Side-chain substitutions in a minibinder against bacterial translation initiation factor IF-1

The site on bacterial translation initiation factor IF-1 mixes charged, polar and hydrophobic side chains across a surface formed mainly of strands and loops. A binder has to cover the nonpolar parts while supplying partners for the polar groups that it removes from water. Here a 90-residue minibinder was altered in steps, and each variant was compared with the reference, meaning the best design up to that point. All structures and binding outcomes were computed predictions, unsupported by any affinity measurement.

Target sequence: MTEHELRTAKVVKNLPNQLFELELGGGKRVKAHLADEMKLKFTRLLPGEEVKVEISPYDPGRGRIISRL

Starting binder sequence: SSEVVRIKRVFSNLGKRPATEVVDEVVRELKELGLDFEPIFPDRAGNALMILARRRGTDELYLLRVYKDGTVEIERLESEDAYIEALAQQ

Computed backbone of the complex, before any changes:
Amino acid sequence: MTEHELRTAKVVKNLPNQLFELELGGGKRVKAHLADEMKLKFTRLLPGEEVKVEISPYDPGRGRIISRL
Amino acid sequence: SSEVVRIKRVFSNLGKRPATEVVDEVVRELKELGLDFEPIFPDRAGNALMILARRRGTDELYLLRVYKDGTVEIERLESEDAYIEALAQQ
């Protein structure tokens, strides 16, 4: 069972506080942190890369990046 | 700045329950104790459910750590970076 909505997003840029700005389909912007698994792999994301992101059920502008596509 | 609260609910299967279900119960129980939080994002880490939250009506950020026995640790955060660091260290 998926706990949160999964979306595909494109990395727009890095933000302060170890966050990333992402763009969803339709142009909506989301602020997201990396999942622990991605941090353990020393993942580096560049603008334009596509990712899978879990969107918060409480704040549609907040997410967690779980993988690179 | 750090505070520990014991709610009436015990979460024997904390790691298996949907995170939103646990968050909703915790937020409700804390509100009954006068602590009104708006959750932002739940994360599982170690033996806890970690919740980034804002105190309703303010810009104050908090970390809630929920444990199986109903213990909730409540910590005021200076920024979201503190939450990210807490996840890494849990």

Step 1 introduced S79A in a binder loop, where Ser79 only grazed target Asn17. Predicted binding was essentially unchanged, and the starting design remained the reference. Ala79 had no lasting target contact, although binder Pro42 gained a backbone hydrogen bond to target Arg64. The serine hydroxyl appeared dispensable.

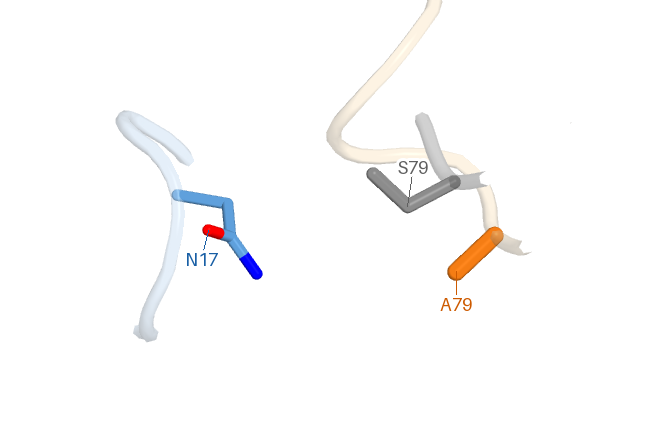
S79A is shown with the old side chain in gray, the new one in orange and target Asn17 in blue. The close-ups each come from a single predicted structure, whose polar contacts are dashed; the discussion ignores those that don't recur across predictions.

Step 2 made T20L/I40E. Binder Thr20, in helix 1, lay against target Pro57 and Tyr58 and formed a backbone hydrogen bond to the latter. Binder Ile40, in strand 2, touched target Arg62 and made a backbone hydrogen bond to Ser56. The result was a large predicted loss, with no reliable bound arrangement. Leucine may have crowded the target loop, or glutamate may have replaced useful nonpolar packing, but the effects were not separated.

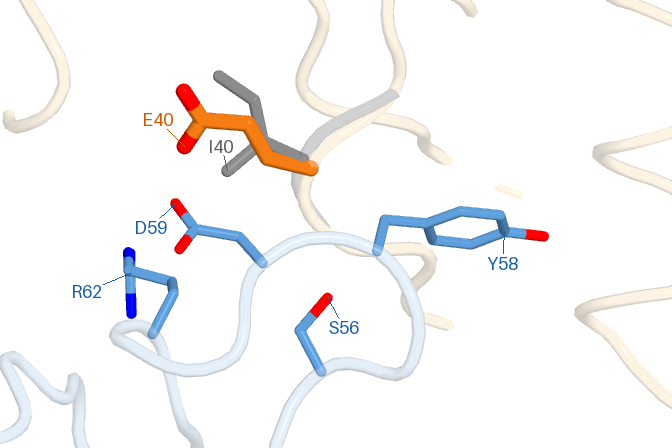
I40E is overlaid on the reference pose near target Ser56, Tyr58, Asp59 and Arg62.

Step 3 tested F41M in strand 2, where the binder's phenylalanine contacted target His4, His33, Ser56, Arg62, Gly63 and Arg64. This variant was predicted to bind more tightly and became the reference. Met41 kept all these partners except His4. Elsewhere, binder Pro18 met target Glu3, binder Pro42 formed a backbone hydrogen bond to target Arg64, and binder Asp43 hydrogen-bonded to target His33. A flexible thioether probably fitted better than a rigid ring, letting the strand settle against the target.

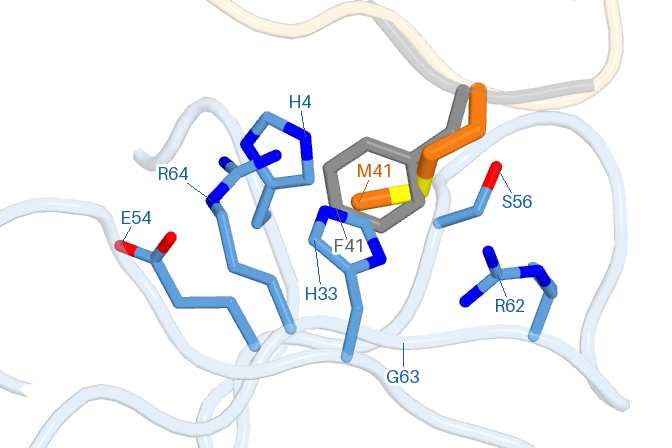
F41M is shown among target His4, His33, Glu54, Ser56, Arg62, Gly63 and Arg64.

Step 4 placed D81Y/I84V in helix 2. Binder Asp81 had touched and hydrogen-bonded to target Asn17, while binder Ile84 rested on target Leu19 and His33. The pair gave a predicted gain and was carried forward. Tyr81 covered target Pro16, Asn17 and Leu19, with a backbone hydrogen bond to Asn17, and Val84 contacted Asn17, Leu19 and His33. Binder Glu80 gained packing against target Leu19 and Lys31 but lost its salt bridge to Arg62, and the packing of binder Asp43 moved from target Arg64 to His33. The aromatic ring plausibly buried more nonpolar surface, although neither substitution was tested alone.

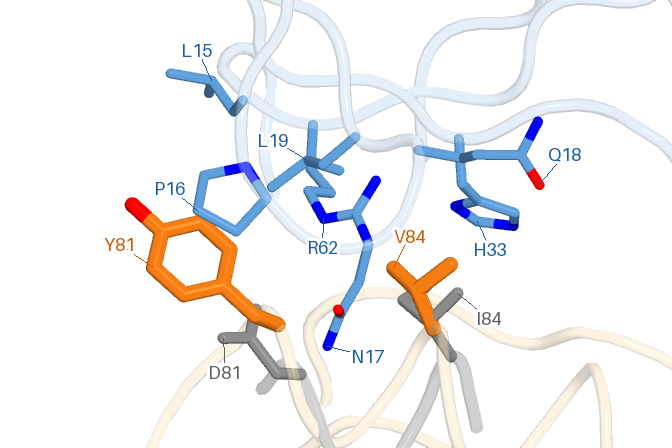
D81Y/I84V is shown with target residues including Pro16, Asn17, Leu19 and His33.

Step 5 combined A19M/A48L/L63V, in helix 1, strand 3 and strand 4 respectively, at positions without persistent target contacts. The variant was predicted to bind better and replaced the reference. Binder Met19 made a backbone hydrogen bond to target Glu3, whereas binder Leu48 and Val63 stayed off the interface, and binder Asp43 lost its packing against target His33. The benefit could have come from the new bond or from repacking within the binder, so no single substitution could be credited.

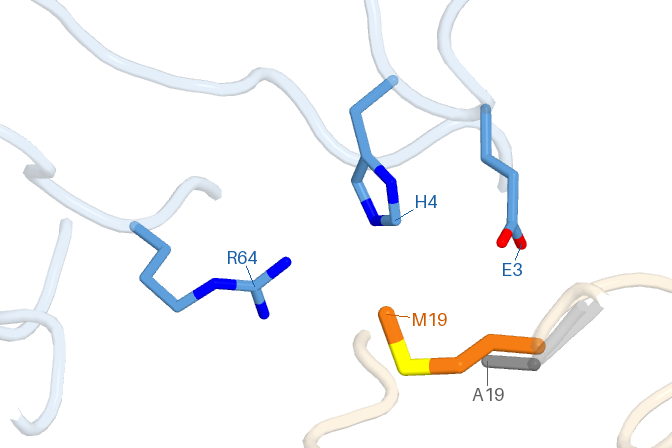
A19M is shown beside target Glu3, His4 and Arg64.

Step 6 reversed a charge with K16E, at a binder loop position that did not engage the target. Predicted binding stayed level, and the substitution was not kept. Glu16 likewise found no partner, suggesting that charge mattered little there.

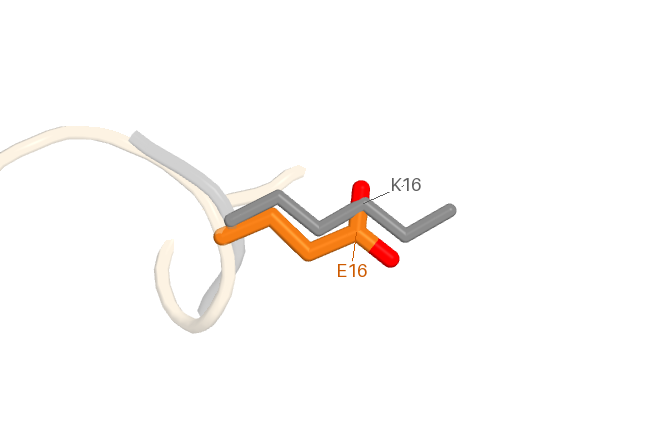
K16E is shown with no target residue close enough to draw.

Step 7 made T20S. Binder Thr20 lay against target Pro57 and Tyr58 and had backbone hydrogen bonds to Glu3 and Tyr58. The variant was predicted to bind far more weakly. Ser20 made only a hydrogen bond to target Glu3, and binder Asp24 lost its bond to target Tyr58. Because serine keeps the hydroxyl of threonine but lacks its methyl, that methyl probably helped seat the helix against the target loop.

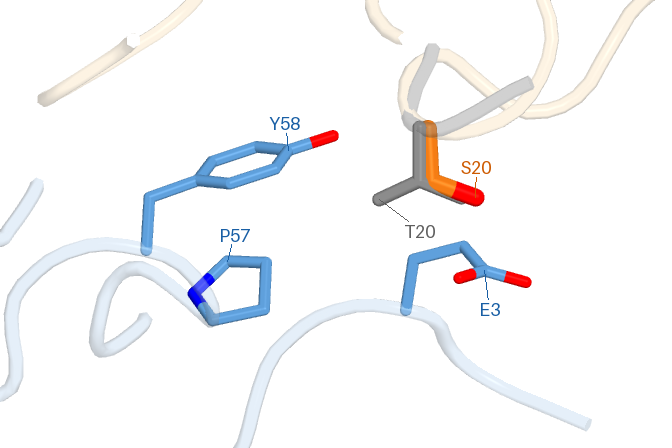
T20S is shown with target Glu3, Pro57 and Tyr58.

Step 8 introduced S2I/K16E/V22I in strand 1, a loop and helix 1, where none of the original residues held a target contact. No appreciable change in binding was predicted, and the reference stood. The replacements also remained outside the interface, which probably explained their tolerance.

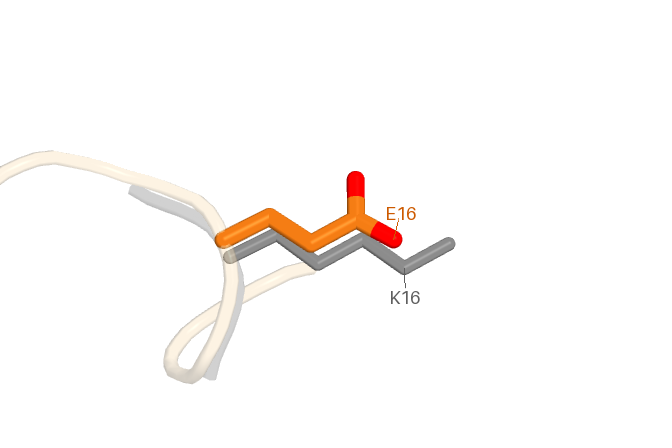
K16E is shown without target residues, none being within drawing range.

Step 9 paired S2I/S12E, replacing binder serines in strand 1 and a loop that had no regular target partner. The variant was predicted to bind about as well as the reference and was not adopted. Neither new residue engaged the target, and an added hydrogen bond between binder Thr20 and target Glu3 brought no evident benefit.

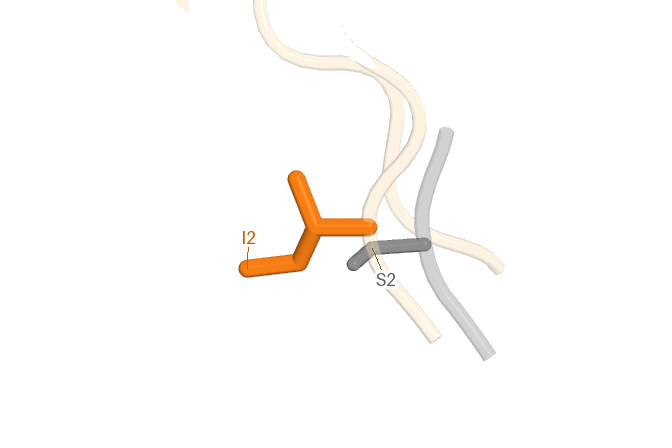
S2I is shown with no target residue near enough to include.

Step 10 applied I40G/E80L/Y81Q. Binder Ile40 touched target Asp59 and Arg62 and made a backbone hydrogen bond to Ser56. Binder Glu80 rested on target Leu19 and Lys31, forming a salt bridge with the lysine, while binder Tyr81 covered target Pro16, Asn17 and Leu19. A large predicted loss followed, and the complex could not be modelled with confidence. A more flexible strand, a missing charge pair and reduced aromatic packing were all possible causes.

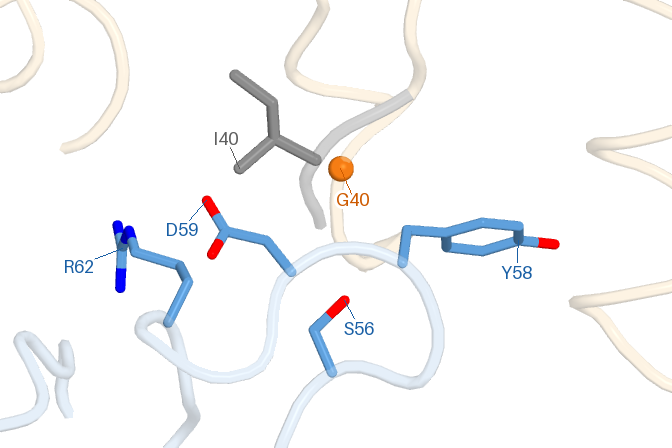
I40G is placed on the reference pose beside target Ser56, Tyr58, Asp59 and Arg62.

Step 11 tested P18R/E80D/A88I. Binder Pro18, in a loop, lay against target Glu3. In helix 2, binder Glu80 contacted target Leu19 and Lys31, and binder Ala88 brushed target Lys39. The variant was predicted to bind much worse. Asp80 formed salt bridges with target Lys31 and Arg62 but lacked the packing of the longer glutamate. Binder Arg18 only grazed target Glu3, as binder Ile88 did target Gln18 and Lys39. The extra charge pair apparently could not offset lost packing or, perhaps, lost loop rigidity.

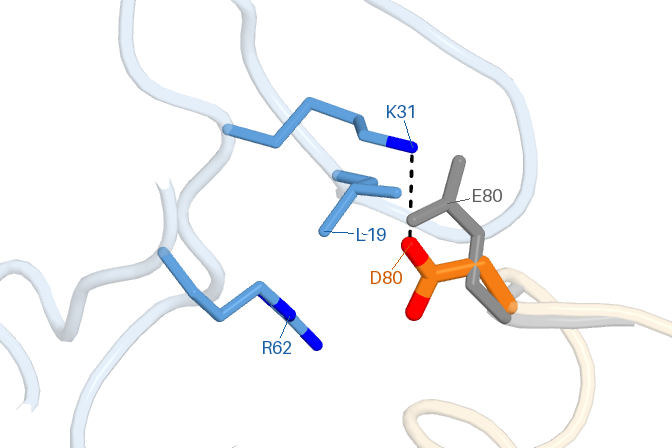
E80D is shown with target Leu19, Lys31 and Arg62.

Step 12 made D24K/L52H/E80Q. Binder Asp24, in helix 1, hydrogen-bonded to target Tyr58, binder Leu52 in strand 3 lightly touched target Arg62, and binder Glu80 paired with target Lys31. The predicted loss was large, and no dependable pose emerged. Lysine cannot accept a side-chain hydrogen bond as aspartate does, and glutamine cannot form a salt bridge. Either change, or a polar histidine disturbing the binder's fold, could have contributed.

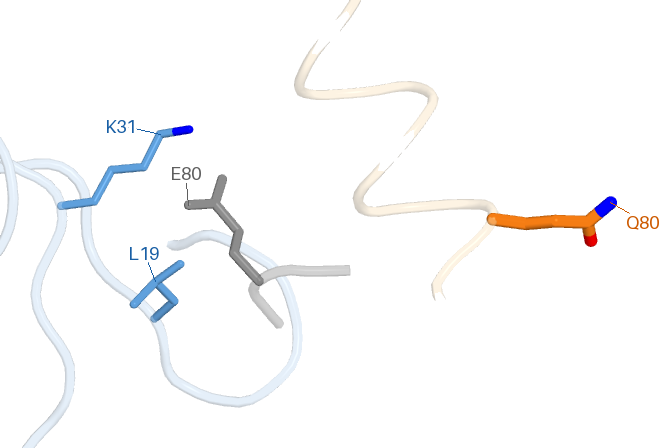
E80Q is overlaid on the reference pose next to target Leu19 and Lys31.

Step 13 added a methylene group through V23I, where the binder's helix 1 valine rested against target Tyr58. Binding was predicted to be far weaker. Ile23 did not hold that contact, the hydrogen bonds from binder Thr20 and Asp24 to Tyr58 disappeared, and binder Pro18 left target Glu3. The fit around the tyrosine seemed too close to accept the extra bulk.

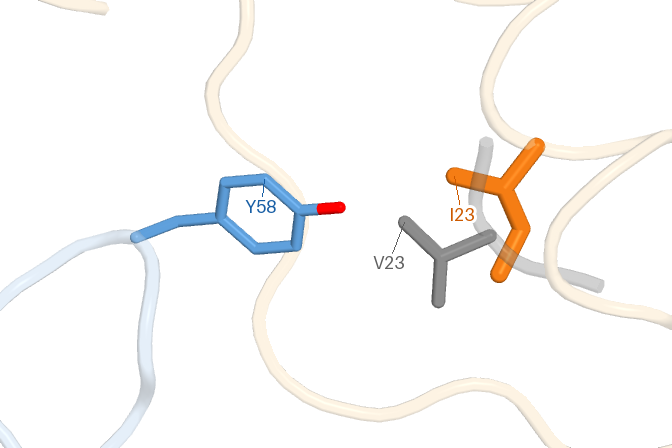
V23I is shown beside target Tyr58.

Step 14 combined D24H/P39A/D43I. Binder Asp24 hydrogen-bonded to target Tyr58, against which binder Pro39 in strand 2 also lay. Further along that strand, Asp43 had a hydrogen bond to target His33 and a salt bridge to Arg64. The variant was predicted to bind far worse and could not be placed reliably. Disruption around the tyrosine and removal of the strand's carboxylate were both plausible explanations.

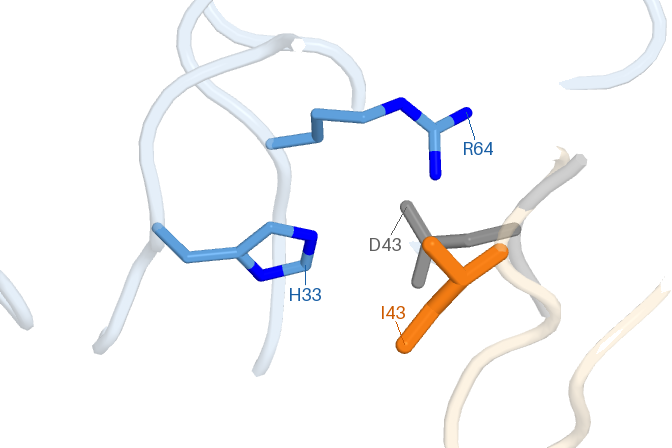
D43I is superimposed on the reference pose with target His33 and Arg64.

Step 15 removed a charge from helix 2 with E85Q, where binder Glu85 had marginal contact with target Asn17. The predicted effect was neutral, leaving the reference in place. Gln85 touched Asn17 just as lightly, so the charge appeared unimportant at this edge of the site.

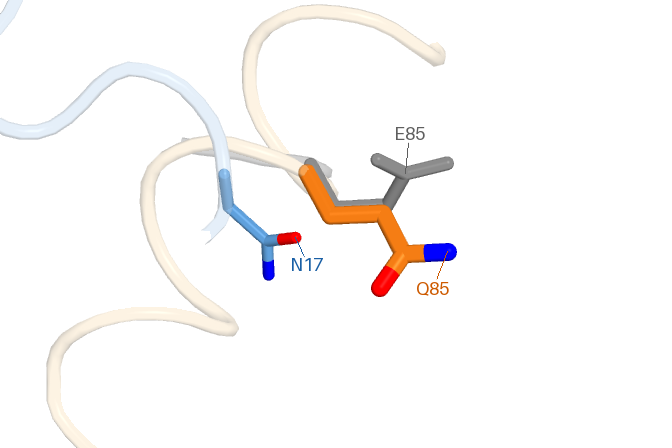
E85Q is shown near target Asn17.

Step 16 examined S2I alone, at a strand 1 position outside the interface. Predicted binding hardly moved, and the substitution was not retained. Ile2 made no sustained target contact, and binder Pro18 lost its packing against target Glu3 without apparent cost.

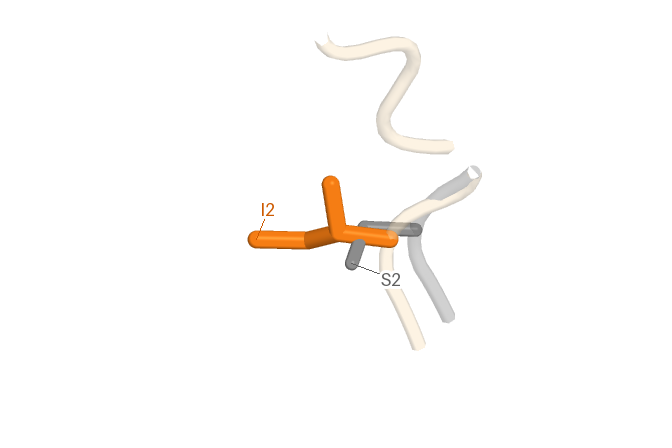
S2I is shown alone, with no target residue in drawing range.

Step 17 introduced V23S/R44L/L52M. Binder Val23 lay against target Tyr58, binder Arg44 in strand 2 skimmed target Glu3 and Asp36, and binder Leu52 brushed target Arg62. The combination produced a large predicted loss and no trustworthy model of the complex. A small polar serine may have left the tyrosine unsupported, consistent with the sensitivity seen for V23I, although the other substitutions could also have been responsible.

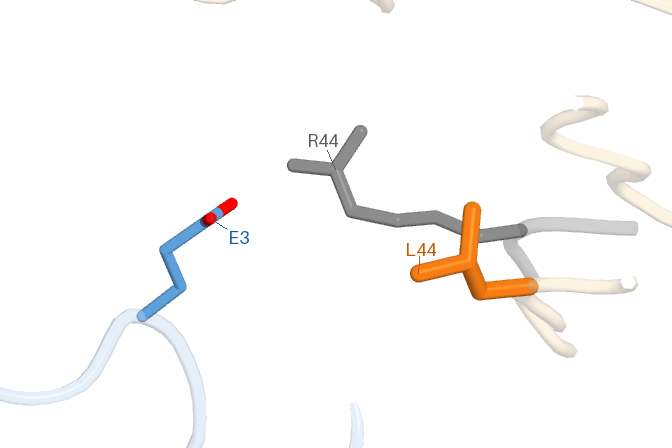
R44L is laid onto the reference pose beside target Glu3.

Step 18 tested V22I alone, at a helix 1 valine with no stable target partner. The variant was predicted to bind about equally well and was not carried forward. Ile22 stayed off the interface, and the contact between binder Pro18 and target Glu3 again lapsed. The exchange that was costly at position 23 was tolerated here, probably because this side chain did not have to fit against the target.

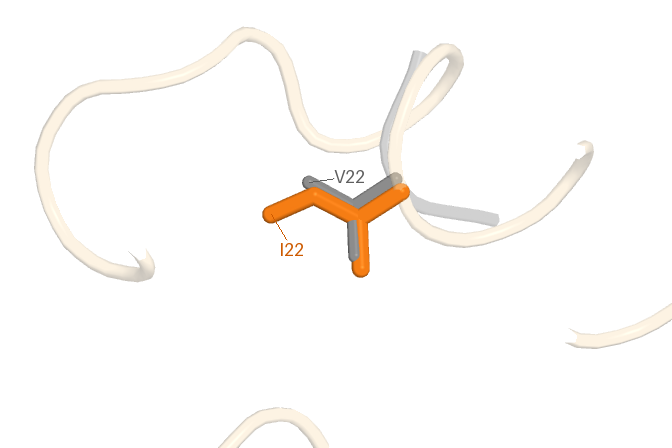
V22I is shown with no target residue close enough to appear.

Step 19 made T20V, exchanging hydroxyl for methyl in the binder residue that contacted target Glu3, Pro57 and Tyr58. This variant was predicted to bind much more weakly, and no credible pose was available to explain why. Since valine nearly matches threonine in shape, the hydroxyl probably mattered, perhaps by stabilizing the start of helix 1. Together with T20S, the result suggested that both branches of threonine were needed.

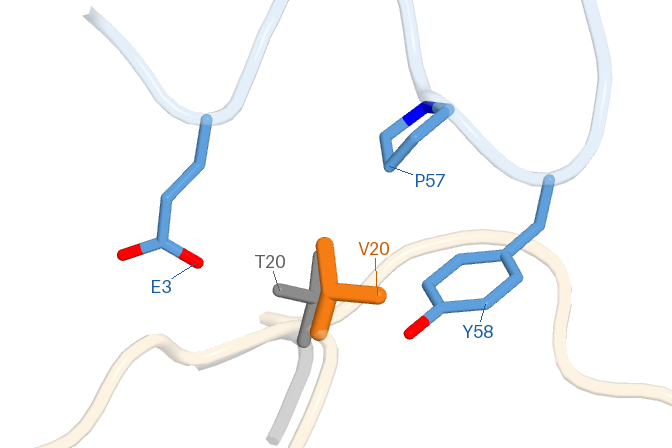
T20V is overlaid on the reference pose with target Glu3, Pro57 and Tyr58.

The best design overall was the one from step 5, carrying A19M/F41M/A48L/L63V/D81Y/I84V. It was predicted to bind far better than the starting design, and its interface was modelled with confidence.

Final binder sequence: SSEVVRIKRVFSNLGKRPMTEVVDEVVRELKELGLDFEPIMPDRAGNLLMILARRRGTDELYVLRVYKDGTVEIERLESEYAYVEALAQQ

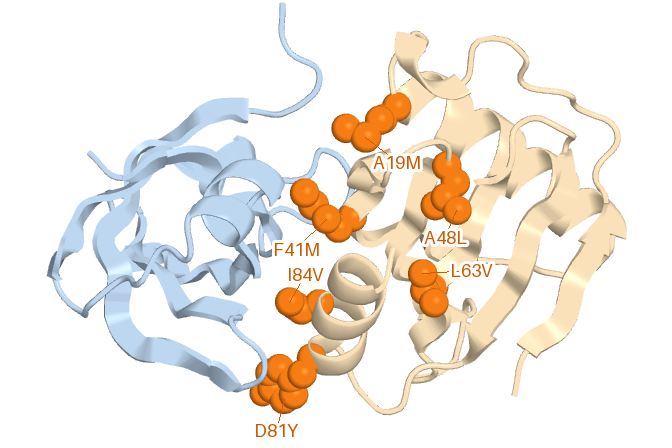
The final complex is shown with the target in pale blue, the binder in pale orange and side chains differing from the start as orange spheres.

The predictions favored a binder that closely surrounded target Tyr58, using threonine at position 20, valine at 23, a hydrogen-bonding aspartate at 24 and prolines at 39 and 42. Nearby, binder Met19 and Thr20 made backbone hydrogen bonds to target Glu3. In strand 2, flexible methionine was preferred over phenylalanine at 41, flanked by nonpolar Ile40 and by acidic Asp43, which faced target His33 and Arg64. In helix 2, the favored design placed a long acidic side chain at 80 against target Lys31, an aromatic ring at 81 over target Pro16, Asn17 and Leu19, and aliphatic Val84 and Leu87 against target His33. Of these preferences, only those at 20, 23 and 41 were isolated by single substitutions.

The predictions argued against removing either branch of binder Thr20 or enlarging Val23, and, less specifically, against combinations that replaced the acidic residues at 24, 43 or 80 or the isoleucine at 40. The substitutions tried at binder positions 2, 12, 16, 22, 79 and 85 were tolerated but offered no predicted gain.